The target is the NADH:ubiquinone oxidoreductase 30kDa subunit domain-containing protein from Thermoprotei.

Target sequence: MREEEIVEELKKKLGGVLKEVKIQRARRVTIVVDREHYKEVLKALKDMGVDFLEAITGVDAGDHFEVIAHVGRDISVAVKALVPKDDPRVDSVVDIFRGAELYEREAWEMLGIIFEGNPRLRRAFLPEDWPEGVYPLRKDYRPEHPKPLR

Starting binder, a 66-residue minibinder: QFDDEIFRRVEELLRNHPGARDRFLRFMRRLRVIYENTDDEETRENLEDEAERLFDFFRRYLAERR

The two are predicted to dock like this:
Amino acid sequence: MREEEIVEELKKKLGGVLKEVKIQRARRVTIVVDREHYKEVLKALKDMGVDFLEAITGVDAGDHFEVIAHVGRDISVAVKALVPKDDPRVDSVVDIFRGAELYEREAWEMLGIIFEGNPRLRRAFLPEDWPEGVYPLRKDYRPEHPKPLR
Amino acid sequence: QFDDEIFRRVEELLRNHPGARDRFLRFMRRLRVIYENTDDEETRENLEDEAERLFDFFRRYLAERR
């Protein structure tokens, strides 16, 4: 399925919820949605045959978080969910892509973004004695010391 | 940026910590996937910042362990 066809089909099914749909370059599409439509767009892409989850990562964009899921093999579709920092949660997609579990855990662990429905939001990356509620990839994290690990 | 140099820096930093090294390299590769597949300048800058912050976090953490 070509990138133009993917974009056209998404606009037919979900055009009212897409804040941005852009063909970045050949075989590269970016979609921006508010967080409440993130899972819906990923499910539509899977139903269209874009069904390989390559990555999920969180981004601290300063005034909000972003959750970016990258799906596809030949065609690459980036789905960027806008997540407010004062309520940093988004639906988990582990029931759509089993491989999402670890990516979501890492984003939660490093940024504090909660993935509703992920059964294992617990540390996978940071040391055992890392303090609760401290998220080292947030822009407001103060690295003048990693906090004493006690 | 997400070229061979930052991956080489991670290899050097975590030479004696192979479990942590492997996890960190996997994380960096995931950031690289997103980075290489977006032209949005702000996103690319934020991902570069995240990669450098994570590297600096581990450098400080290892240097300051008791």
């Amino acid at each position: 399925m070509r990138e133009e066809e993917i974009v056209e089909e998404l606009k037919k099914k979900l055009g009212g919820v897409l804040k941005e749909v852009k063909i970045q370059r050949a075989r590269r599409v970016t979609i921006v949605v508010d967080r409440e439509h993130y899972k819906e767009v990923l499910k539509a892409l899977k139903d269209m045959g874009v069904d390989f989850l390559e990555a999920i990562t969180g981004v601290d964009a300063g005034d909000h978080f972003e959750v970016i899921a990258h799906v596809g093999r030949d065609i690459s579709v980036a789905v960027k969910a806008l997540v407010p920092k004062d309520d940093p949660r988004v639906d988990s997609v582990v029931d759509i892509f089993r491989g999402a579990e670890l990516y979501e855990r890492e984003a939660w662990e490093m940024l504090g973004i909660i993935f509703e429905g992920n059964p294992r939001l617990r540390r996978a990356f940071l040391p055992e004695d890392w303090p609760e509620g401290v998220y080292p990839l947030r822009k407001d994290y103060r690295p003048e010391h990693p906090k004493p690990l006690r | 940026q997400f070229d061979d140099e930052i991956f080489r820096r991670v290899e050097e930093l975590l030479r004696n910590h192979p479990g942590a090294r492997d996890r960190f390299l996997r994380f960096m590769r995931r950031l690289r996937v997103i980075y290489e597949n977006t032209d949005d300048e702000e996103t690319r800058e934020n991902l570069e910042d995240e990669a450098e912050r994570l590297f600096d976090f581990f450098r400080r953490y290892l240097a300051e362990r008791r």

All structures and effects on binding described here are computed predictions, not laboratory measurements.

The first design carries Arg30→Asn, in the binder's second helix, where the arginine rests against the target's Ala55 and Tyr103 and forms a salt bridge with Glu106. Predicted binding versus the starting binder: stronger. Asn30 keeps the Ala55 and Tyr103 contacts, and the binder's Arg26 takes over the salt bridge. Elsewhere, binder Phe57 gains contact with target Met110, while binder Glu50 loses a hydrogen bond to the backbone of target Asp60. A compact polar residue may fit better here, with a neighbour supplying the charge. This design becomes the template, the best so far and the base for further mutations.

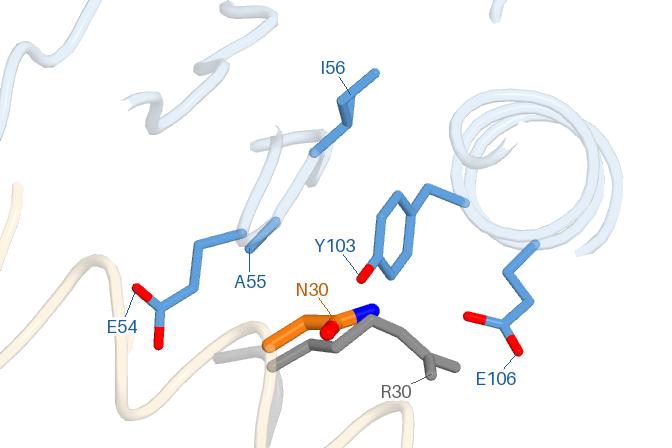
Arg30→Asn beside target Ala55, Tyr103 and Glu106, with the old side chain in gray, the new one in orange and target residues in blue. Only one of the repeated predictions is pictured each time, with dashes for its possible hydrogen bonds; a bond that most other predictions lack is treated as absent in the text.

Asn30→Leu changes the same position, where the asparagine lies against target Ala55 and Tyr103. If this mutation is made, binding is likely to be far poorer. The model finds no reliable placement for the binder, so there are no new contacts to interpret. Leucine is close to asparagine in size, which suggests that the site needs a polar group. Asn30 stays.

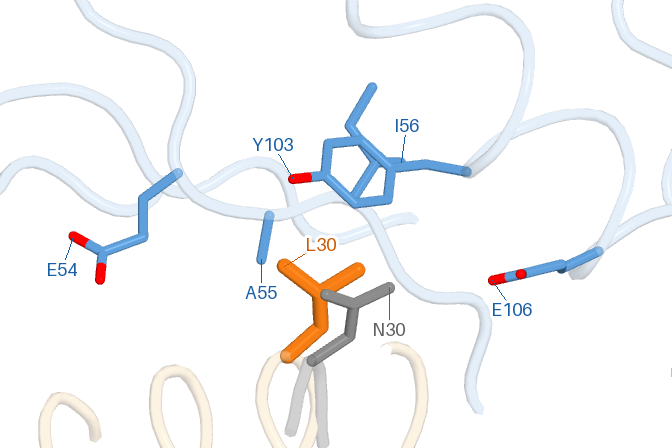
Asn30→Leu near target Ala55, Ile56 and Tyr103, with the variant laid onto the earlier design's pose.

The next design pairs Phe27→Met in the second helix with Phe57→Tyr in the third. Phe27 touches the target's Met110 and Leu137, and Phe57 sits among Met110, Leu126, Trp130 and Pro136. For this variant, predicted affinity stays level with the template. Met27 contacts Glu106 and Met110, Tyr57 keeps all the partners of the phenylalanine, and binder Arg53 picks up target Arg138. Both replacements can still cover a hydrophobic surface, which may explain the tolerance, although opposing effects could cancel. Neither is kept.

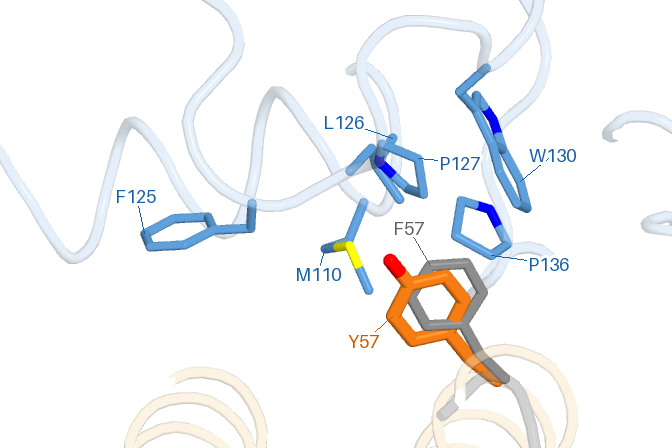
Phe57→Tyr among target Met110, Leu126, Trp130 and Pro136.

Phe24→Val shrinks a second-helix residue that only grazes the target's Phe125. On this prediction, the mutation would make binding essentially no different. Val24 settles against Phe125, while binder Phe57 loses contact with target Met110. The ring at position 24 seems to contribute little that a smaller hydrophobic group cannot. The template is unchanged.

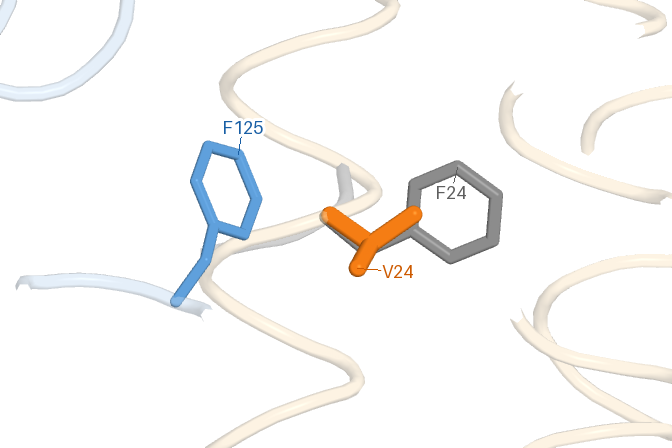
Phe24→Val next to target Phe125.

Asp56→Asn and Arg65→Met come together in the third helix. Asp56 has no lasting contact with the target, and Arg65 just brushes its Pro127 and Asp129. Bearing these substitutions, the binder is predicted to bind with about the same strength. Neither new residue engages the target steadily, so these charges probably lie too far out to matter much. Both mutations are dropped.

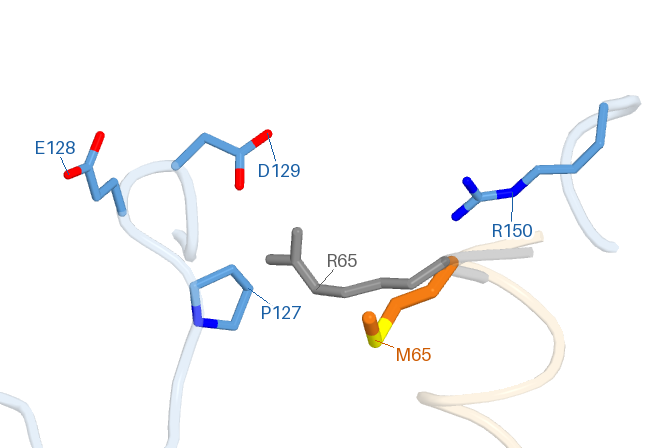
Arg65→Met near target Pro127, Glu128 and Asp129.

Asn46→Glu alters a third-helix residue that lies against target Val59 and hydrogen bonds to Lys139. Predicted binding versus the template: much weaker. Glu46 still touches Val59, but the hydrogen bond is gone and no salt bridge replaces it. The contact between binder Phe57 and target Met110 also lapses. Despite the nearby lysine, a negative charge may be unwelcome so close to the target's Asp60 and Glu66. Asn46 is retained.

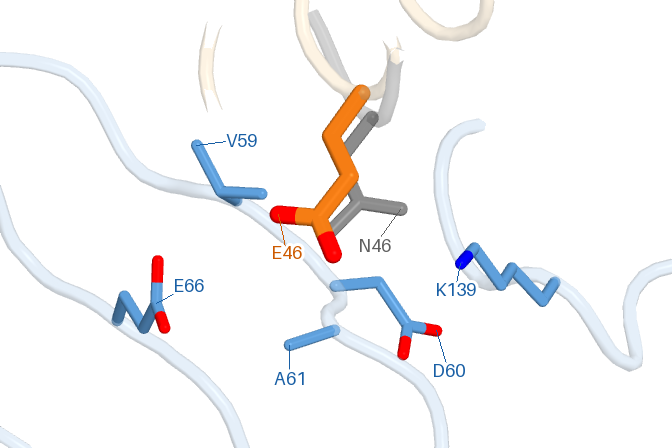
Asn46→Glu with target Val59, Asp60, Glu66 and Lys139.

Arg23→Phe replaces a second-helix arginine that leans on the target's Ala124 and Phe125. If this mutation is made, binding is likely to be better. Phe23 keeps Phe125 and reaches Glu106 and Met110. The binder's Ala20 now touches Phe125 and its Arg26 lies closer against Glu106, although Phe57 lets go of Met110. An aromatic ring plausibly covers the nonpolar surface of Met110 and Phe125 better than a flexible, charged chain does. This design is the new template.

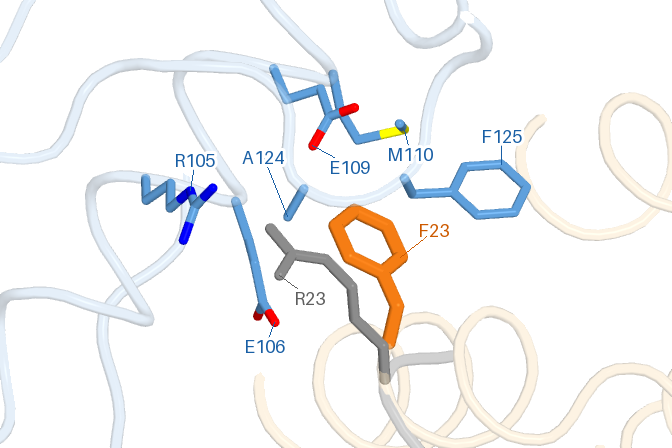
Arg23→Phe beside target Glu106, Met110, Ala124 and Phe125.

Asp49→Glu and Arg60→Lys both preserve charge in the third helix. In the template, Asp49 makes no steady target contact and Arg60 rests on target Pro143. For this variant, computed affinity stays level. Glu49 forms a salt bridge with target Lys139, while Lys60 no longer holds on to Pro143. The gain and loss may offset each other, or both may be minor. Neither mutation is carried forward.

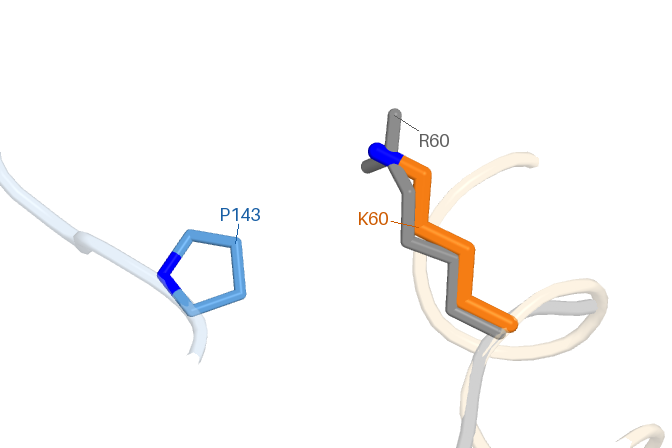
Arg60→Lys near target Pro143.

Leu54→Tyr enlarges a third-helix residue that sits against the target's Leu137. On this prediction, the mutation would make binding far weaker. The complex has no trustworthy modelled arrangement, so contacts cannot explain the loss. One possibility is that a rigid ring with a hydroxyl cannot fit the hydrophobic space that leucine fills. Leu54 remains.

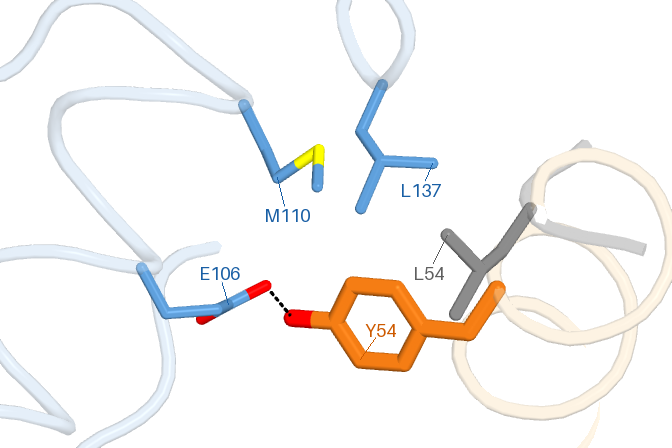
Leu54→Tyr with target Glu106, Met110 and Leu137.

Glu50→Asp shortens another third-helix side chain that touches target Leu137. Bearing this substitution, the binder is expected to bind much less strongly. Asp50 only skims Gly58, Val59, Asp60 and Leu137, and a salt bridge gained between binder Asp49 and target Lys139 does not make up for it. Since the charge is the same, the reach of glutamate appears to matter. The template keeps Glu50.

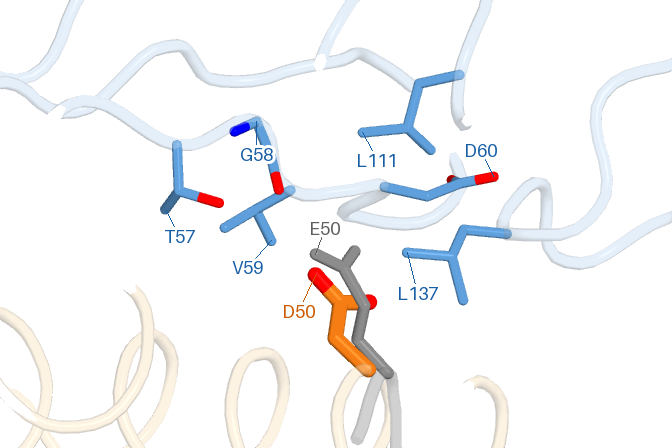
Glu50→Asp near target Gly58, Val59, Asp60 and Leu137.

Leu31→Phe in the second helix is combined with Glu64→Ala in the third. Leu31 touches the target's Thr57, and Glu64 has no regular partner on the target. Predicted binding versus the template: stronger. Phe31 also lies on Thr57, and Ala64 remains out of contact. Binder Glu50 recovers its hydrogen bond to the Asp60 backbone and Phe57 regains Met110, while binder Asn37 loses a hydrogen bond to Ser76 and Leu47 eases away from Val59. The larger ring may adjust how the helices sit, but the effects of the two mutations cannot be separated. Both enter the template.

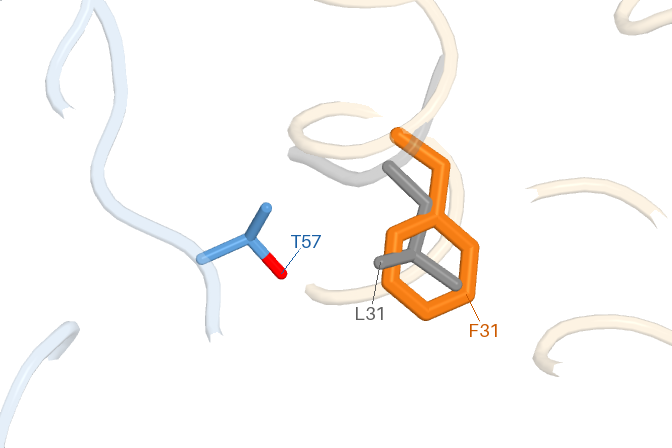
Leu31→Phe against target Thr57.

Glu50→Tyr replaces the glutamate that now both touches target Leu137 and hydrogen bonds to the backbone of Asp60. If this mutation is made, binding is likely to be much poorer. Tyr50 contacts Leu111 and Leu137 but loses the hydrogen bond. Other contacts rearrange: binder Tyr61 trades target Phe125 for Trp130, Phe57 leaves Met110, and Asp39 loses its backbone hydrogen bond to Gln24. Together with the aspartate result, this suggests that the position needs both the length and the polar tip of glutamate. The mutation is not kept.

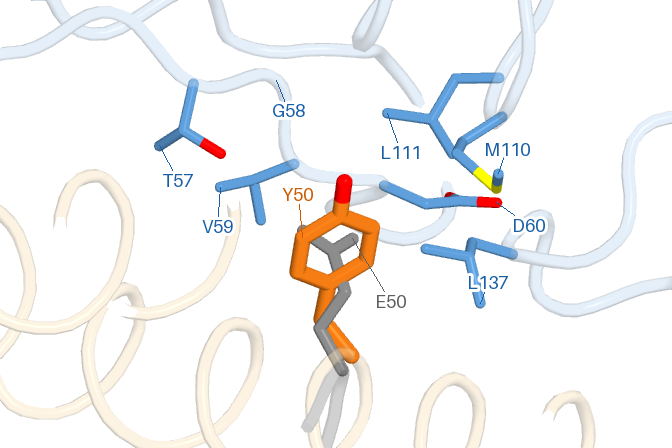
Glu50→Tyr among target Asp60, Leu111 and Leu137.

Asn37→Gln lengthens a residue at the end of the second helix, which hydrogen bonds to target Arg28 and rests against Arg28 and His70. For this variant, predicted affinity falls relative to the template. Gln37 still touches both residues, but the Arg28 hydrogen bond gives way to a backbone hydrogen bond with Arg25. The extra methylene probably carries the amide past its best position. Asn37 stays.

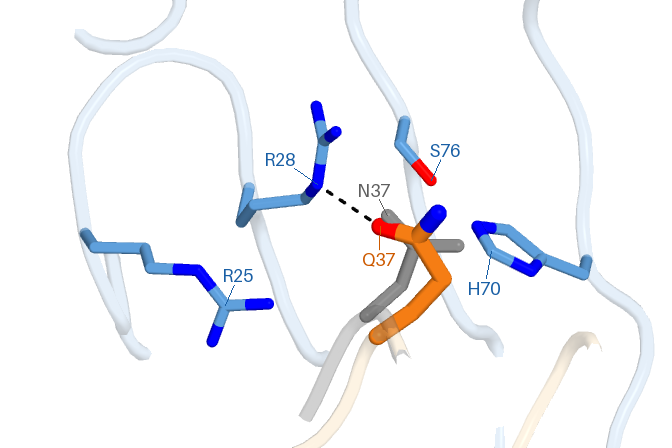
Asn37→Gln with target Arg25, Arg28 and His70.

Asp40→Leu falls in the loop between the second and third helices, where the aspartate forms a salt bridge with target Lys80. On this prediction, the mutation would make binding weaker. Leu40 lies against Thr30 and Lys80, and binder Leu47 regains target Val59. These nonpolar contacts apparently do not repay the loss of the charge pair. The template is unchanged.

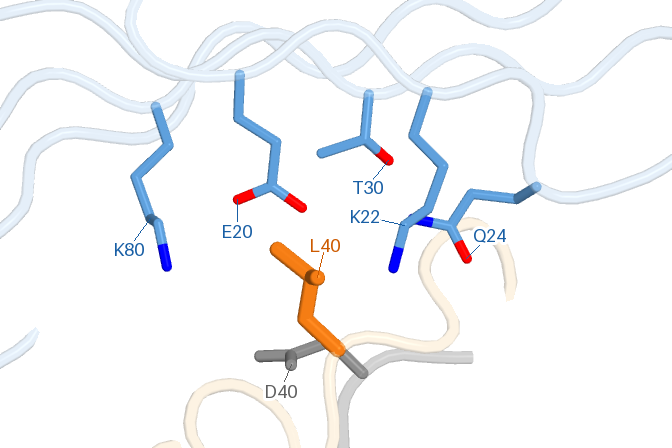
Asp40→Leu beside target Thr30 and Lys80.

Leu47→Phe adds bulk to a third-helix residue in only light contact with the target's Thr57 and Val59. Bearing this substitution, the binder is predicted to bind far less strongly. Phe47 makes fuller contact with both residues, so the contacts alone do not account for the result. The ring may crowd the interface or the binder's own core. Leu47 is retained.

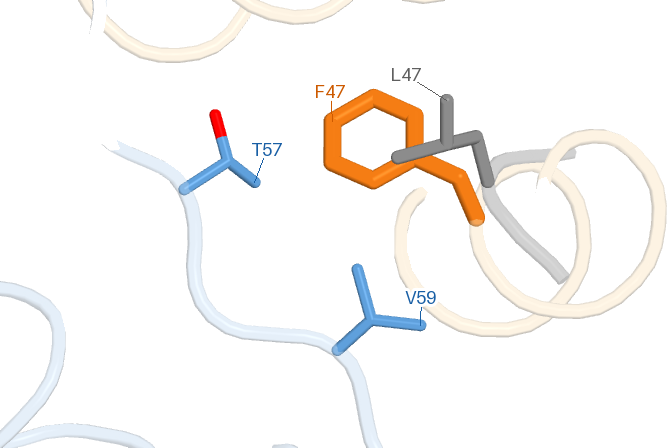
Leu47→Phe against target Thr57 and Val59.

Ala20→Val changes a small second-helix residue that sits on target Phe125. Predicted binding versus the template: weaker. Val20 touches the same residue, and no changed contact explains the decline. A β-branched side chain is less comfortable in a helix than alanine and may also be too bulky here. Ala20 stays.

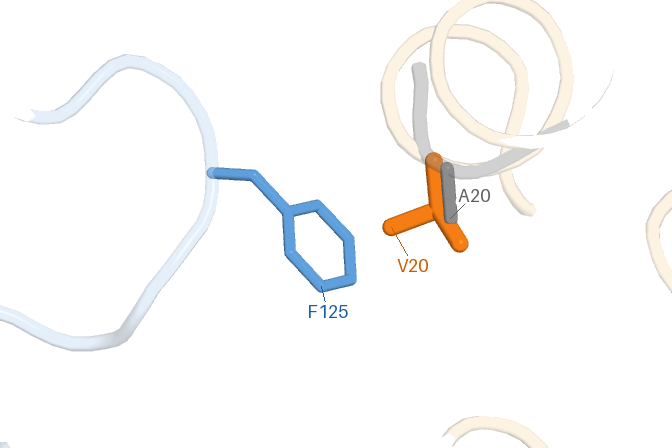
Ala20→Val next to target Phe125.

Asn30→Ala trims the asparagine that touches target Ala55 and Tyr103 and, in the current template, hydrogen bonds to the backbone of Ile56. If this mutation is made, binding is likely to be far poorer. Ala30 hardly reaches Ala55 or Tyr103, the hydrogen bond disappears, and the binder shifts on the target. Given the results for arginine and leucine, a compact side chain that both fills the site and hydrogen bonds seems to help hold the binder in place. Asn30 is kept.

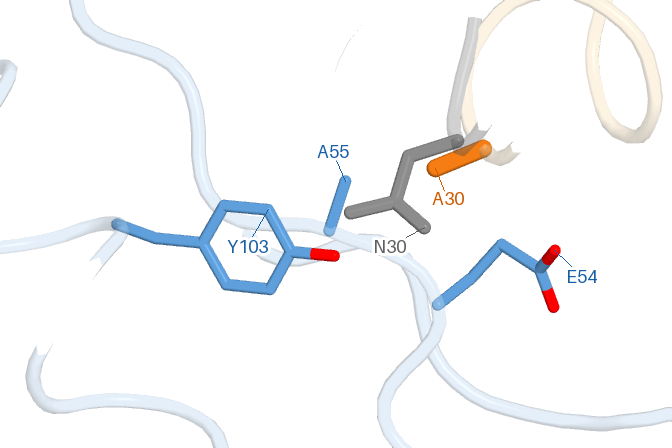
Asn30→Ala near target Glu54, Ala55 and Tyr103, with the old binder laid onto the new pose.

The best design overall carries Arg23→Phe, Arg30→Asn, Leu31→Phe and Glu64→Ala. It is predicted to bind far better than the starting binder, and its interface is modelled with confidence.

Final sequence: QFDDEIFRRVEELLRNHPGARDFFLRFMRNFRVIYENTDDEETRENLEDEAERLFDFFRRYLAARR

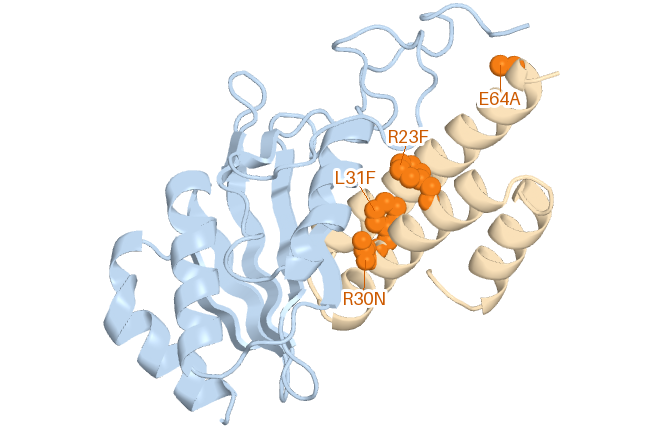
The whole final complex, with the target in pale blue, the binder in pale orange and side chains that differ from the start as orange spheres.

Against this target, the predictions favor hydrophobic cover for the patch formed by its Met110, Phe125, Leu126, Trp130 and Leu137. The binder supplies this through an aromatic ring at position 23, alanine at 20, leucine at 54, and Phe27 and Phe57, which tolerate a joint change to methionine and tyrosine. Phe31 on target Thr57 is favored too, though only as tested alongside Ala64.

They also favor polar side chains of particular lengths. The binder's Asn30 and Glu50 reach the target backbone at Ile56 and Asp60, its Asn37 meets Arg28, its Asp40 pairs with Lys80, and its neutral Asn46 sits by Val59. Binder positions 24, 49, 56, 60 and 65 appear more forgiving. The changes to avoid are nonpolar residues at 30 or 40, a shorter or aromatic residue at 50, a longer amide at 37, a negative charge at 46, and added bulk at 20, 47 or 54, even where the larger residue makes more contact.